# Side-chain swaps in a minibinder against a Chloroflexota oxidoreductase

The target is an oxidoreductase from Chloroflexota, possibly a single domain of the enzyme.

Target sequence: MTYKSILVSQHGGPEVMQIIEKELRPPAAKEARIKVLAASVSRPDVTVRRGEALYSNTPLRQKLPFTPGYAIIGEVVAVGQEVKGAEVGDRVGVLTVTGGYTRCCIGGATG

Its site combines strand residues, including Ile73 and the stretch from Arg91 to Leu95, with loops bearing Tyr55, Leu60, Tyr70 and Val97. The 78-residue binder meets it mainly through helices 1 and 2 and strand 4.

Starting binder: NPSTEKKLEADALLDPLLSDPEIIEDLLTSLFRAIGYDVKVRVKDRDKDGKYIDVDIEDKNGKRIRLKINKNGMFKFQ

The predicted pose of the binder on its target:
Amino acid sequence: MTYKSILVSQHGGPEVMQIIEKELRPPAAKEARIKVLAASVSRPDVTVRRGEALYSNTPLRQKLPFTPGYAIIGEVVAVGQEVKGAEVGDRVGVLTVTGGYTRCCIGGATG
Amino acid sequence: NPSTEKKLEADALLDPLLSDPEIIEDLLTSLFRAIGYDVKVRVKDRDKDGKYIDVDIEDKNGKRIRLKINKNGMFKFQ
Repeated sequence: MTYKSILVSQHGGPEVMQIIEKELRPPAAKEARIKVLAASVSRPDVTVRRGEALYSNTPLRQKLPFTPGYAIIGEVVAVGQEVKGAEVGDRVGVLTVTGGYTRCCIGGATG
Repeated sequence: NPSTEKKLEADALLDPLLSDPEIIEDLLTSLFRAIGYDVKVRVKDRDKDGKYIDVDIEDKNGKRIRLKINKNGMFKFQ
């Protein structure tokens, strides 16, 4: 099974965003899988897509390729065995930094 | 797939995000607007243990909710 994500493989305007298919996988023991219900577009997303530094006082740049999206609203659809504080069915927000332009988001959920 | 998925690059950017209240406020304002809510967002002081960031959300009618963002950038809706 797959889900759709947006991939950026080169810097530029909105035209550089490509729809790709990713394999759906179970979450690892400390991960939660989240069905993305909404993702926002904000100034940091545009800045990173254009290849500009997000933080002017640091050399950190978003490496290519990447999936854009700094924040999402979603629903928890699976949790690993060691996840605490999140349950299937929870409505959550996540500051993902990248990876929000996707139908499915998997990431660390412990802590 | 094991627990070694490719999330290291996102983690490297998360700490600067969580350290800057203005960025958090802008992102959350944009996020709520994307689902139809025009809100004001204010980051409050972190808790004493540093485990959570407290955020107040106020809609145009003055209704307020509080969110706690954990170290993974996640928060639940109450």

All structures and binding outcomes here are computational predictions, and none comes from an assay. Each round alters the best design so far, called the parent sequence, and is judged against it.

## Round 1: D20H and F77L

With D20H and F77L, the modelled interaction gets stronger. Loop residue Asp20 has no lasting contact, whereas His20 rests against target Tyr55, plausibly ring against ring. In strand 4, Leu77 keeps the phenylalanine's packing on target Ile73, Arg91 and Val92 and its backbone hydrogen bond to Arg91. Both swaps carry forward, their separate contributions unknown.

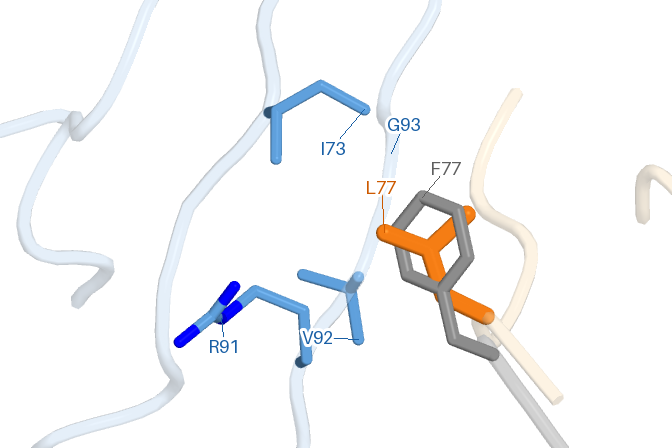
F77L beside target Ile73, Arg91 and Val92, with the old side chain gray, the new one orange and target residues blue. These views use one predicted model apiece and draw its polar contacts as dashes; some don't hold up in repeat predictions, and the text doesn't count them.

## Round 2: A12I

A12I is predicted to be neutral. Ala12 in helix 1 only grazes target Leu60, and the larger isoleucine finds no steady partner. The parent sequence stays.

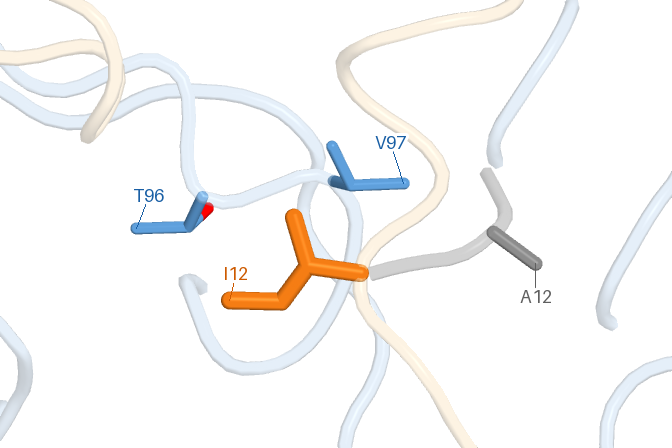
A12I near target Thr96 and Val97, with the old binder laid onto the new pose.

## Round 3: P16F and I24T

P16F with I24T leaves the modelled interface about as good as before. In helix 1, Phe16 exchanges proline's contact with target Tyr55 for Leu54, Tyr70 and Val97, while Thr24 in helix 2 largely gives up target Leu95. The binder shifts and its Leu13 loses contacts, so gains and losses may cancel. Neither swap is kept.

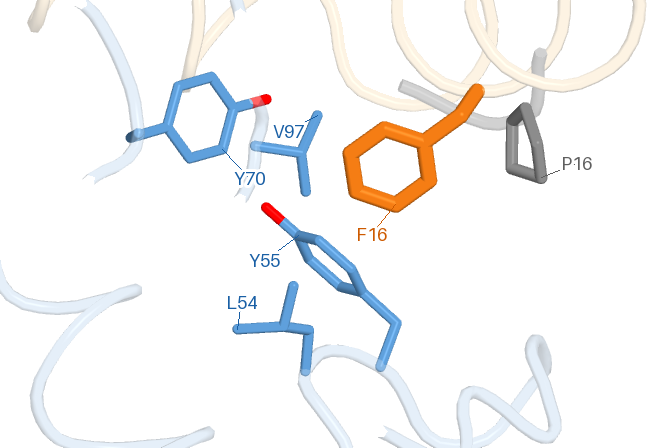
P16F with target Leu54, Tyr55, Tyr70 and Val97.

## Round 4: D26Q, Y52L and K71N

Together, D26Q, Y52L and K71N are expected to hurt. Binder Asp26 skims target Ser42, Arg43 and Pro44, and binder Tyr52 and Lys71 skim target Gly111. None of the replacements holds a contact, and binder Leu27 leaves Pro44. Removing a negative charge near Arg43 may contribute, but no swap is isolated. All are dropped.

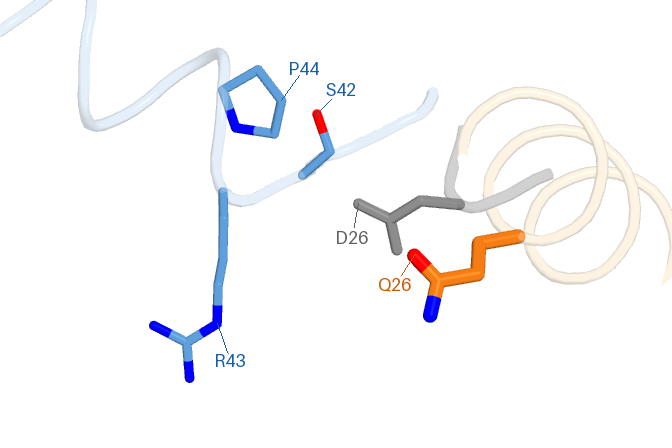
D26Q near target Ser42, Arg43 and Pro44.

## Round 5: I69L and F75Y

After I69L and F75Y, the modelled interface deteriorates sharply, and no reliable binding geometry emerges. In the parent sequence, which stays, Ile69 in strand 3 lies against target Leu95, and Phe75 packs and pairs its backbone with target Gly93. This region may tolerate neither altered branching nor an added hydroxyl, though either swap alone could be responsible.

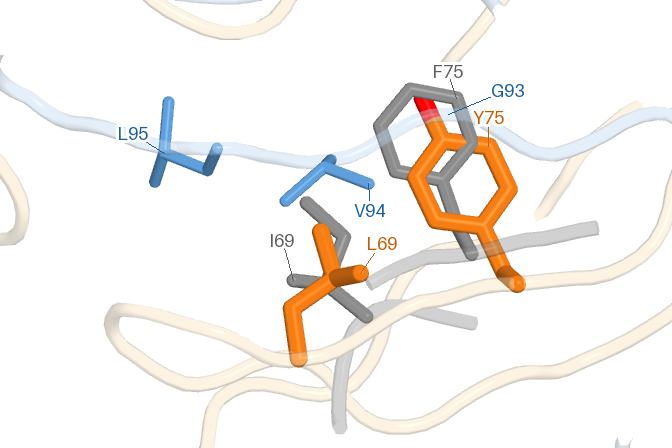
F75Y and I69L with target Gly93, Val94 and Leu95.

## Round 6: D11H and K71L

The variant with D11H and K71L is expected to be a weaker binder and is discarded. Neither new side chain engages the target, although the old lysine brushes target Gly111. Binder Leu17 loses its contacts with target Tyr55, Tyr70 and Leu95, suggesting an indirect effect on helix 1.

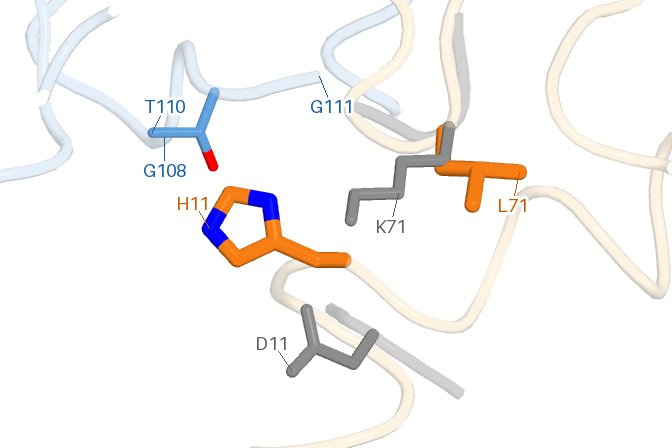
K71L and D11H, with target Gly108, Thr110 and Gly111.

## Round 7: P16E

P16E is predicted to be beneficial and joins the parent sequence. Glu16 retains target Tyr55 and also reaches Thr58 and Leu60, although binder Leu13 loses a backbone hydrogen bond to Tyr55. The longer, flexible side chain probably fits this partly polar loop better than proline's ring.

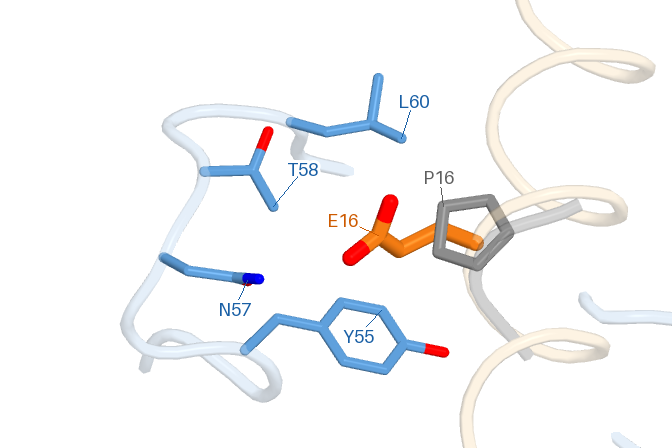
P16E with target Tyr55, Asn57, Thr58 and Leu60.

## Round 8: L13H and L27I

L13H and L27I are jointly expected to help, and both are retained. His13 in helix 1 keeps target Leu60 but gives up Gln62 and Val97. Ile27 in helix 2 meets target Pro44 and Tyr70 just as leucine does. Binder Leu28 takes over target Leu95 from Leu17 and Ile24. These contacts do not readily explain the gain.

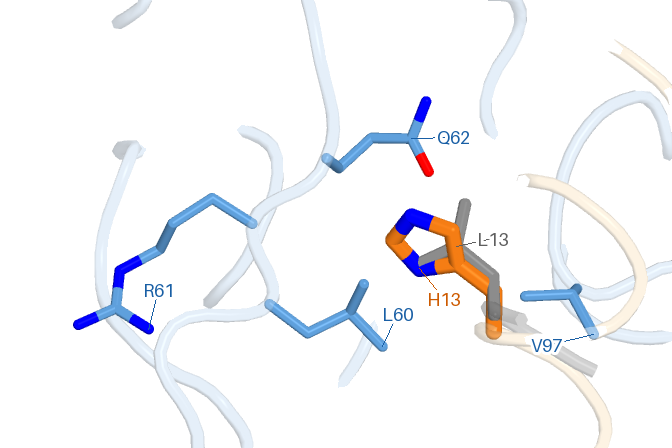
L13H with target Leu60, Arg61, Gln62 and Val97.

## Round 9: I27S and L31Y

With I27S and L31Y, the modelled interaction gets much weaker, so the parent sequence stands. Ser27 keeps target Tyr70 but loses Pro44. Leu31, also in helix 2, nestles among target Ala39, Ser40, Ala71, Ile72 and Ile73, whereas Tyr31 reaches only Ala38 and Ile73. Tyrosine may be too bulky and polar for this pocket, though the serine could share the blame.

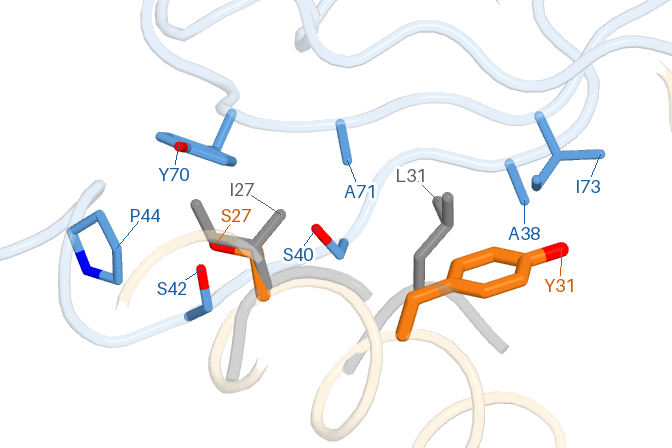
L31Y and I27S with target Ala38, Ser40, Pro44, Tyr70, Ala71 and Ile73.

## Round 10: H13Y and I24F

H13Y plus I24F is predicted to make little difference and is not adopted. Tyr13 trades target Leu60 for Tyr70 and Val97, and Phe24 firms up a marginal contact with target Leu95. Binder Glu16 gains a salt bridge to target Arg61 but leaves Thr58. The larger rings seem mainly to redistribute contacts.

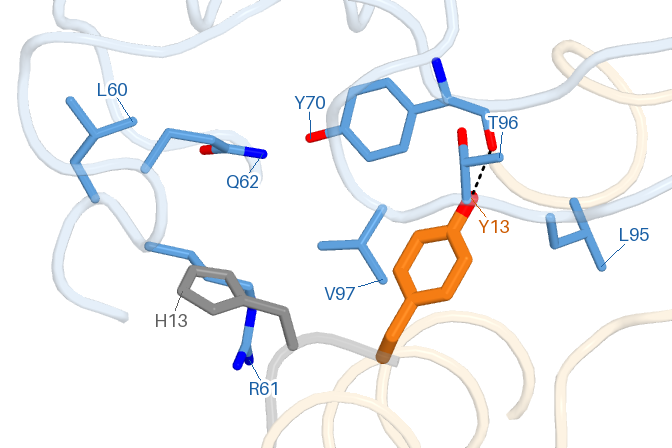
H13Y with target Leu60, Tyr70 and Val97.

## Round 11: E16I and N70D

The modelled interface holds level with E16I and N70D. Ile16 keeps target Thr58 and Leu60 and substitutes Leu54 for Tyr55, suggesting that charge is not essential here. In strand 3, Asp70 loses asparagine's faint contact with target Gly111. The parent sequence is unchanged.

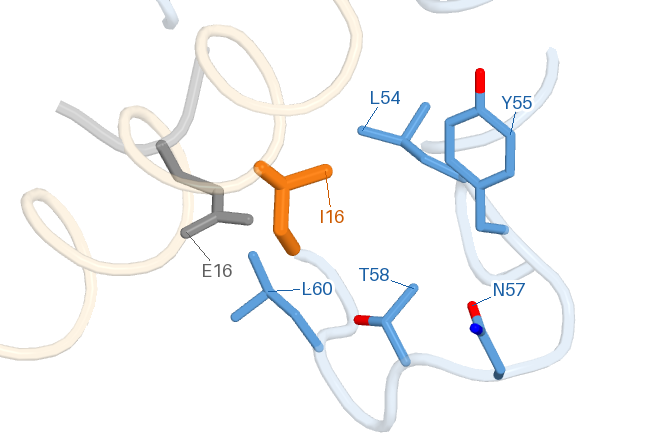
E16I with target Leu54, Tyr55, Thr58 and Leu60.

## Round 12: I23D

I23D alone is expected neither to help nor to hurt, and is set aside. Ile23 in helix 2 leans on target Leu54 and Tyr55, while Asp23 contacts Pro44 and Tyr55 and hydrogen-bonds to the tyrosine. Binder His13 gains hydrogen bonds to target Gln62 and Tyr70, perhaps offset by lost packing on Leu95.

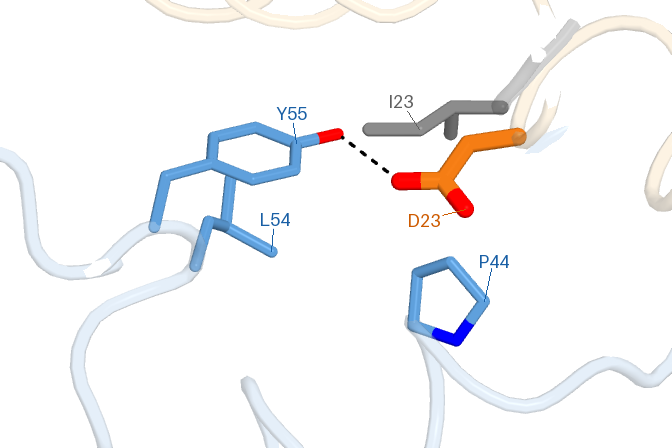
I23D with target Pro44, Leu54 and Tyr55.

## Round 13: A10R, I23D and K71L

Combining A10R, I23D and K71L yields what is expected to be a stronger binder, and all three carry forward. Where Ala10 in helix 1 makes no steady contact, arginine is long enough to cover target Val97 and hydrogen-bond to the Leu95 backbone. Asp23 and His13 form the hydrogen bonds seen in round 12, and loop residue Leu71 only brushes Leu95. Since I23D alone is predicted to be neutral, Arg10 is a plausible contributor, but it is never tested separately.

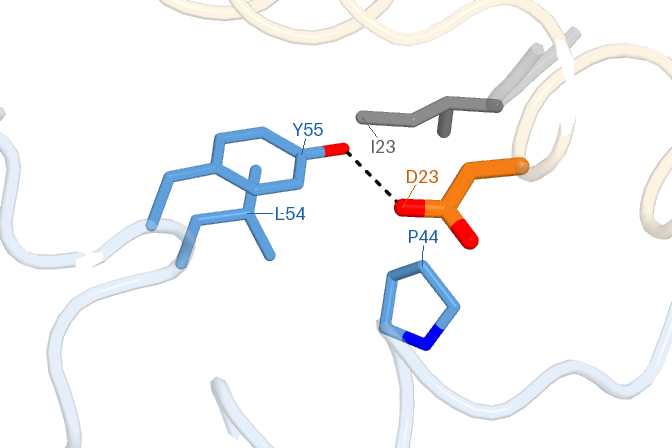
I23D with target Pro44, Leu54 and Tyr55.

## Round 14: H20F, N70H and L71Y

H20F, N70H and L71Y are together predicted to be strongly deleterious, and none is kept. Phe20 sits on target Tyr55 as histidine does, His70 stays off the target, and Tyr71 remains at the fringe of target Leu95. Such similar contacts leave the loss unexplained.

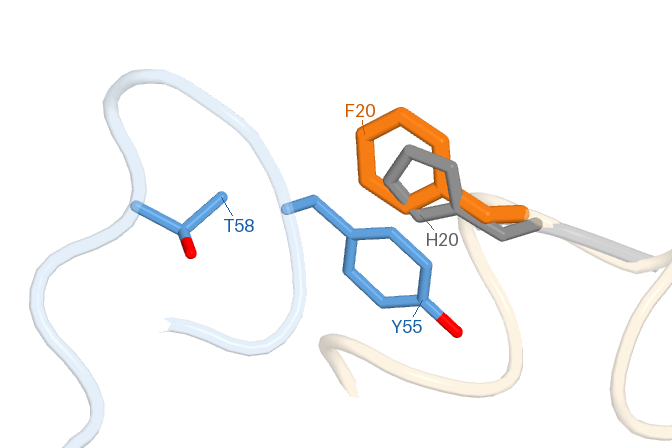
H20F with target Tyr55 and Thr58.

## Round 15: H13Q

H13Q leaves the modelled interaction about as strong. Glutamine preserves the hydrogen bond to target Gln62 and packing on Val97, but loses histidine's contacts with Leu54, Leu60 and Tyr70. The ring therefore seems dispensable, although the parent sequence keeps it.

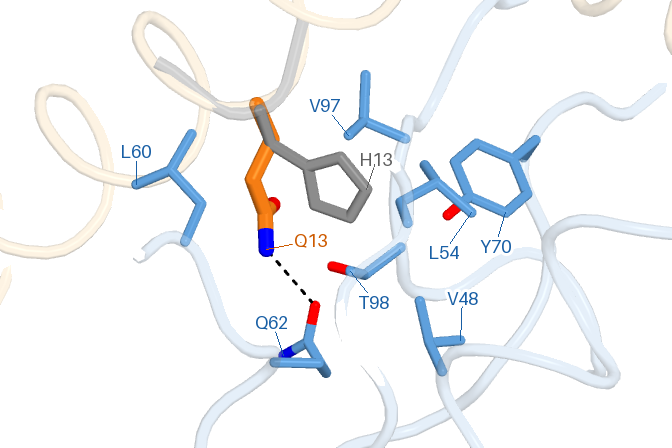
H13Q with target Leu54, Leu60, Gln62, Tyr70 and Val97.

## Round 16: I27F

I27F is predicted to be neutral and is not carried forward. Ile27 now contacts just target Tyr70, and phenylalanine adds Ser40, Ser42, Ala71 and Leu95. There appears to be room for a ring, with no predicted reward for filling it.

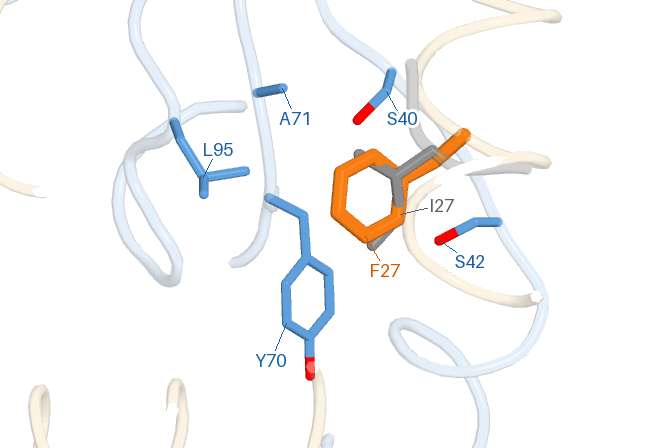
I27F with target Ser40, Ser42, Tyr70, Ala71 and Leu95.

## Round 17: L14W and D23S

With L14W and D23S, the modelled interface deteriorates greatly, and both are dropped. Trp14 in helix 1 extends from target Val97 to Leu95, while binder Arg10 loses its hydrogen bond there, possibly crowded out. Ser23 still hydrogen-bonds to target Tyr55 but leaves Pro44. Either swap may contribute.

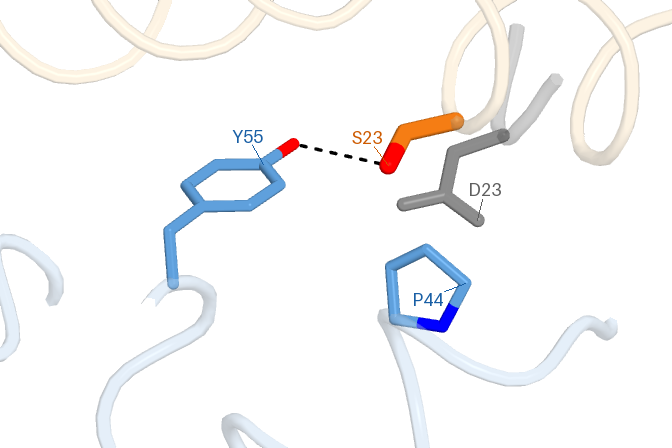
D23S with target Pro44 and Tyr55.

## The resulting design

The best design comes from round 13 and carries A10R, L13H, P16E, D20H, I23D, L27I, K71L and F77L. It is expected to be a far stronger binder than the start, with a confidently modelled interface.

Final binder: NPSTEKKLERDAHLDELLSHPEDIEDILTSLFRAIGYDVKVRVKDRDKDGKYIDVDIEDKNGKRIRLKINLNGMFKLQ

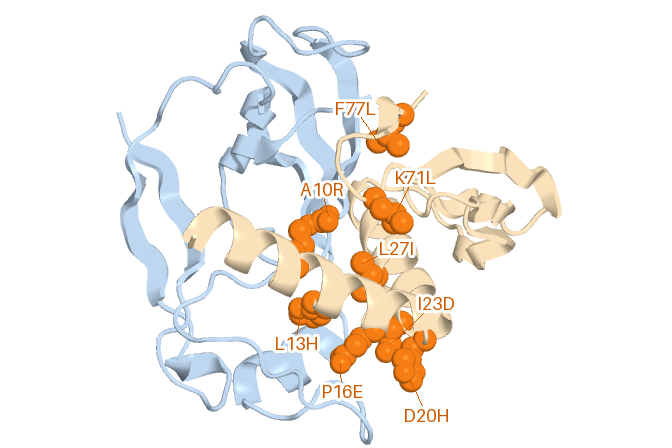
The final complex, with the target pale blue, the binder pale orange and side chains that differ from the start as orange spheres.

## What the target asks of a binder

The predictions favor a hydrophobic core beside paired strands. Binder Leu31 occupies the pocket between target Ala38 and Ile73, with Phe32 and Ile35 also covering Ile73. Binder Phe75 and Leu77 pair their backbones with target Gly93 and Arg91, flanked by Met74 packing on Val92 and a salt bridge from Lys76 to Asp90.

Along the target's loops, they favor side chains that combine packing with hydrogen bonding: binder Arg10 toward Leu95 and Val97, His13 or glutamine toward Gln62, Glu16 toward Thr58, and His20 and Asp23 toward Tyr55. Position 16 also tolerates hydrophobic residues, and position 27 accepts leucine, isoleucine or phenylalanine against target Tyr70.

Extra contacts alone do not ensure stronger predicted binding. The largest predicted losses all involve a new aromatic residue, at binder positions 14, 20, 31, 70, 71 or 75. Each comes alongside other swaps, so it is these combinations that the predictions advise against.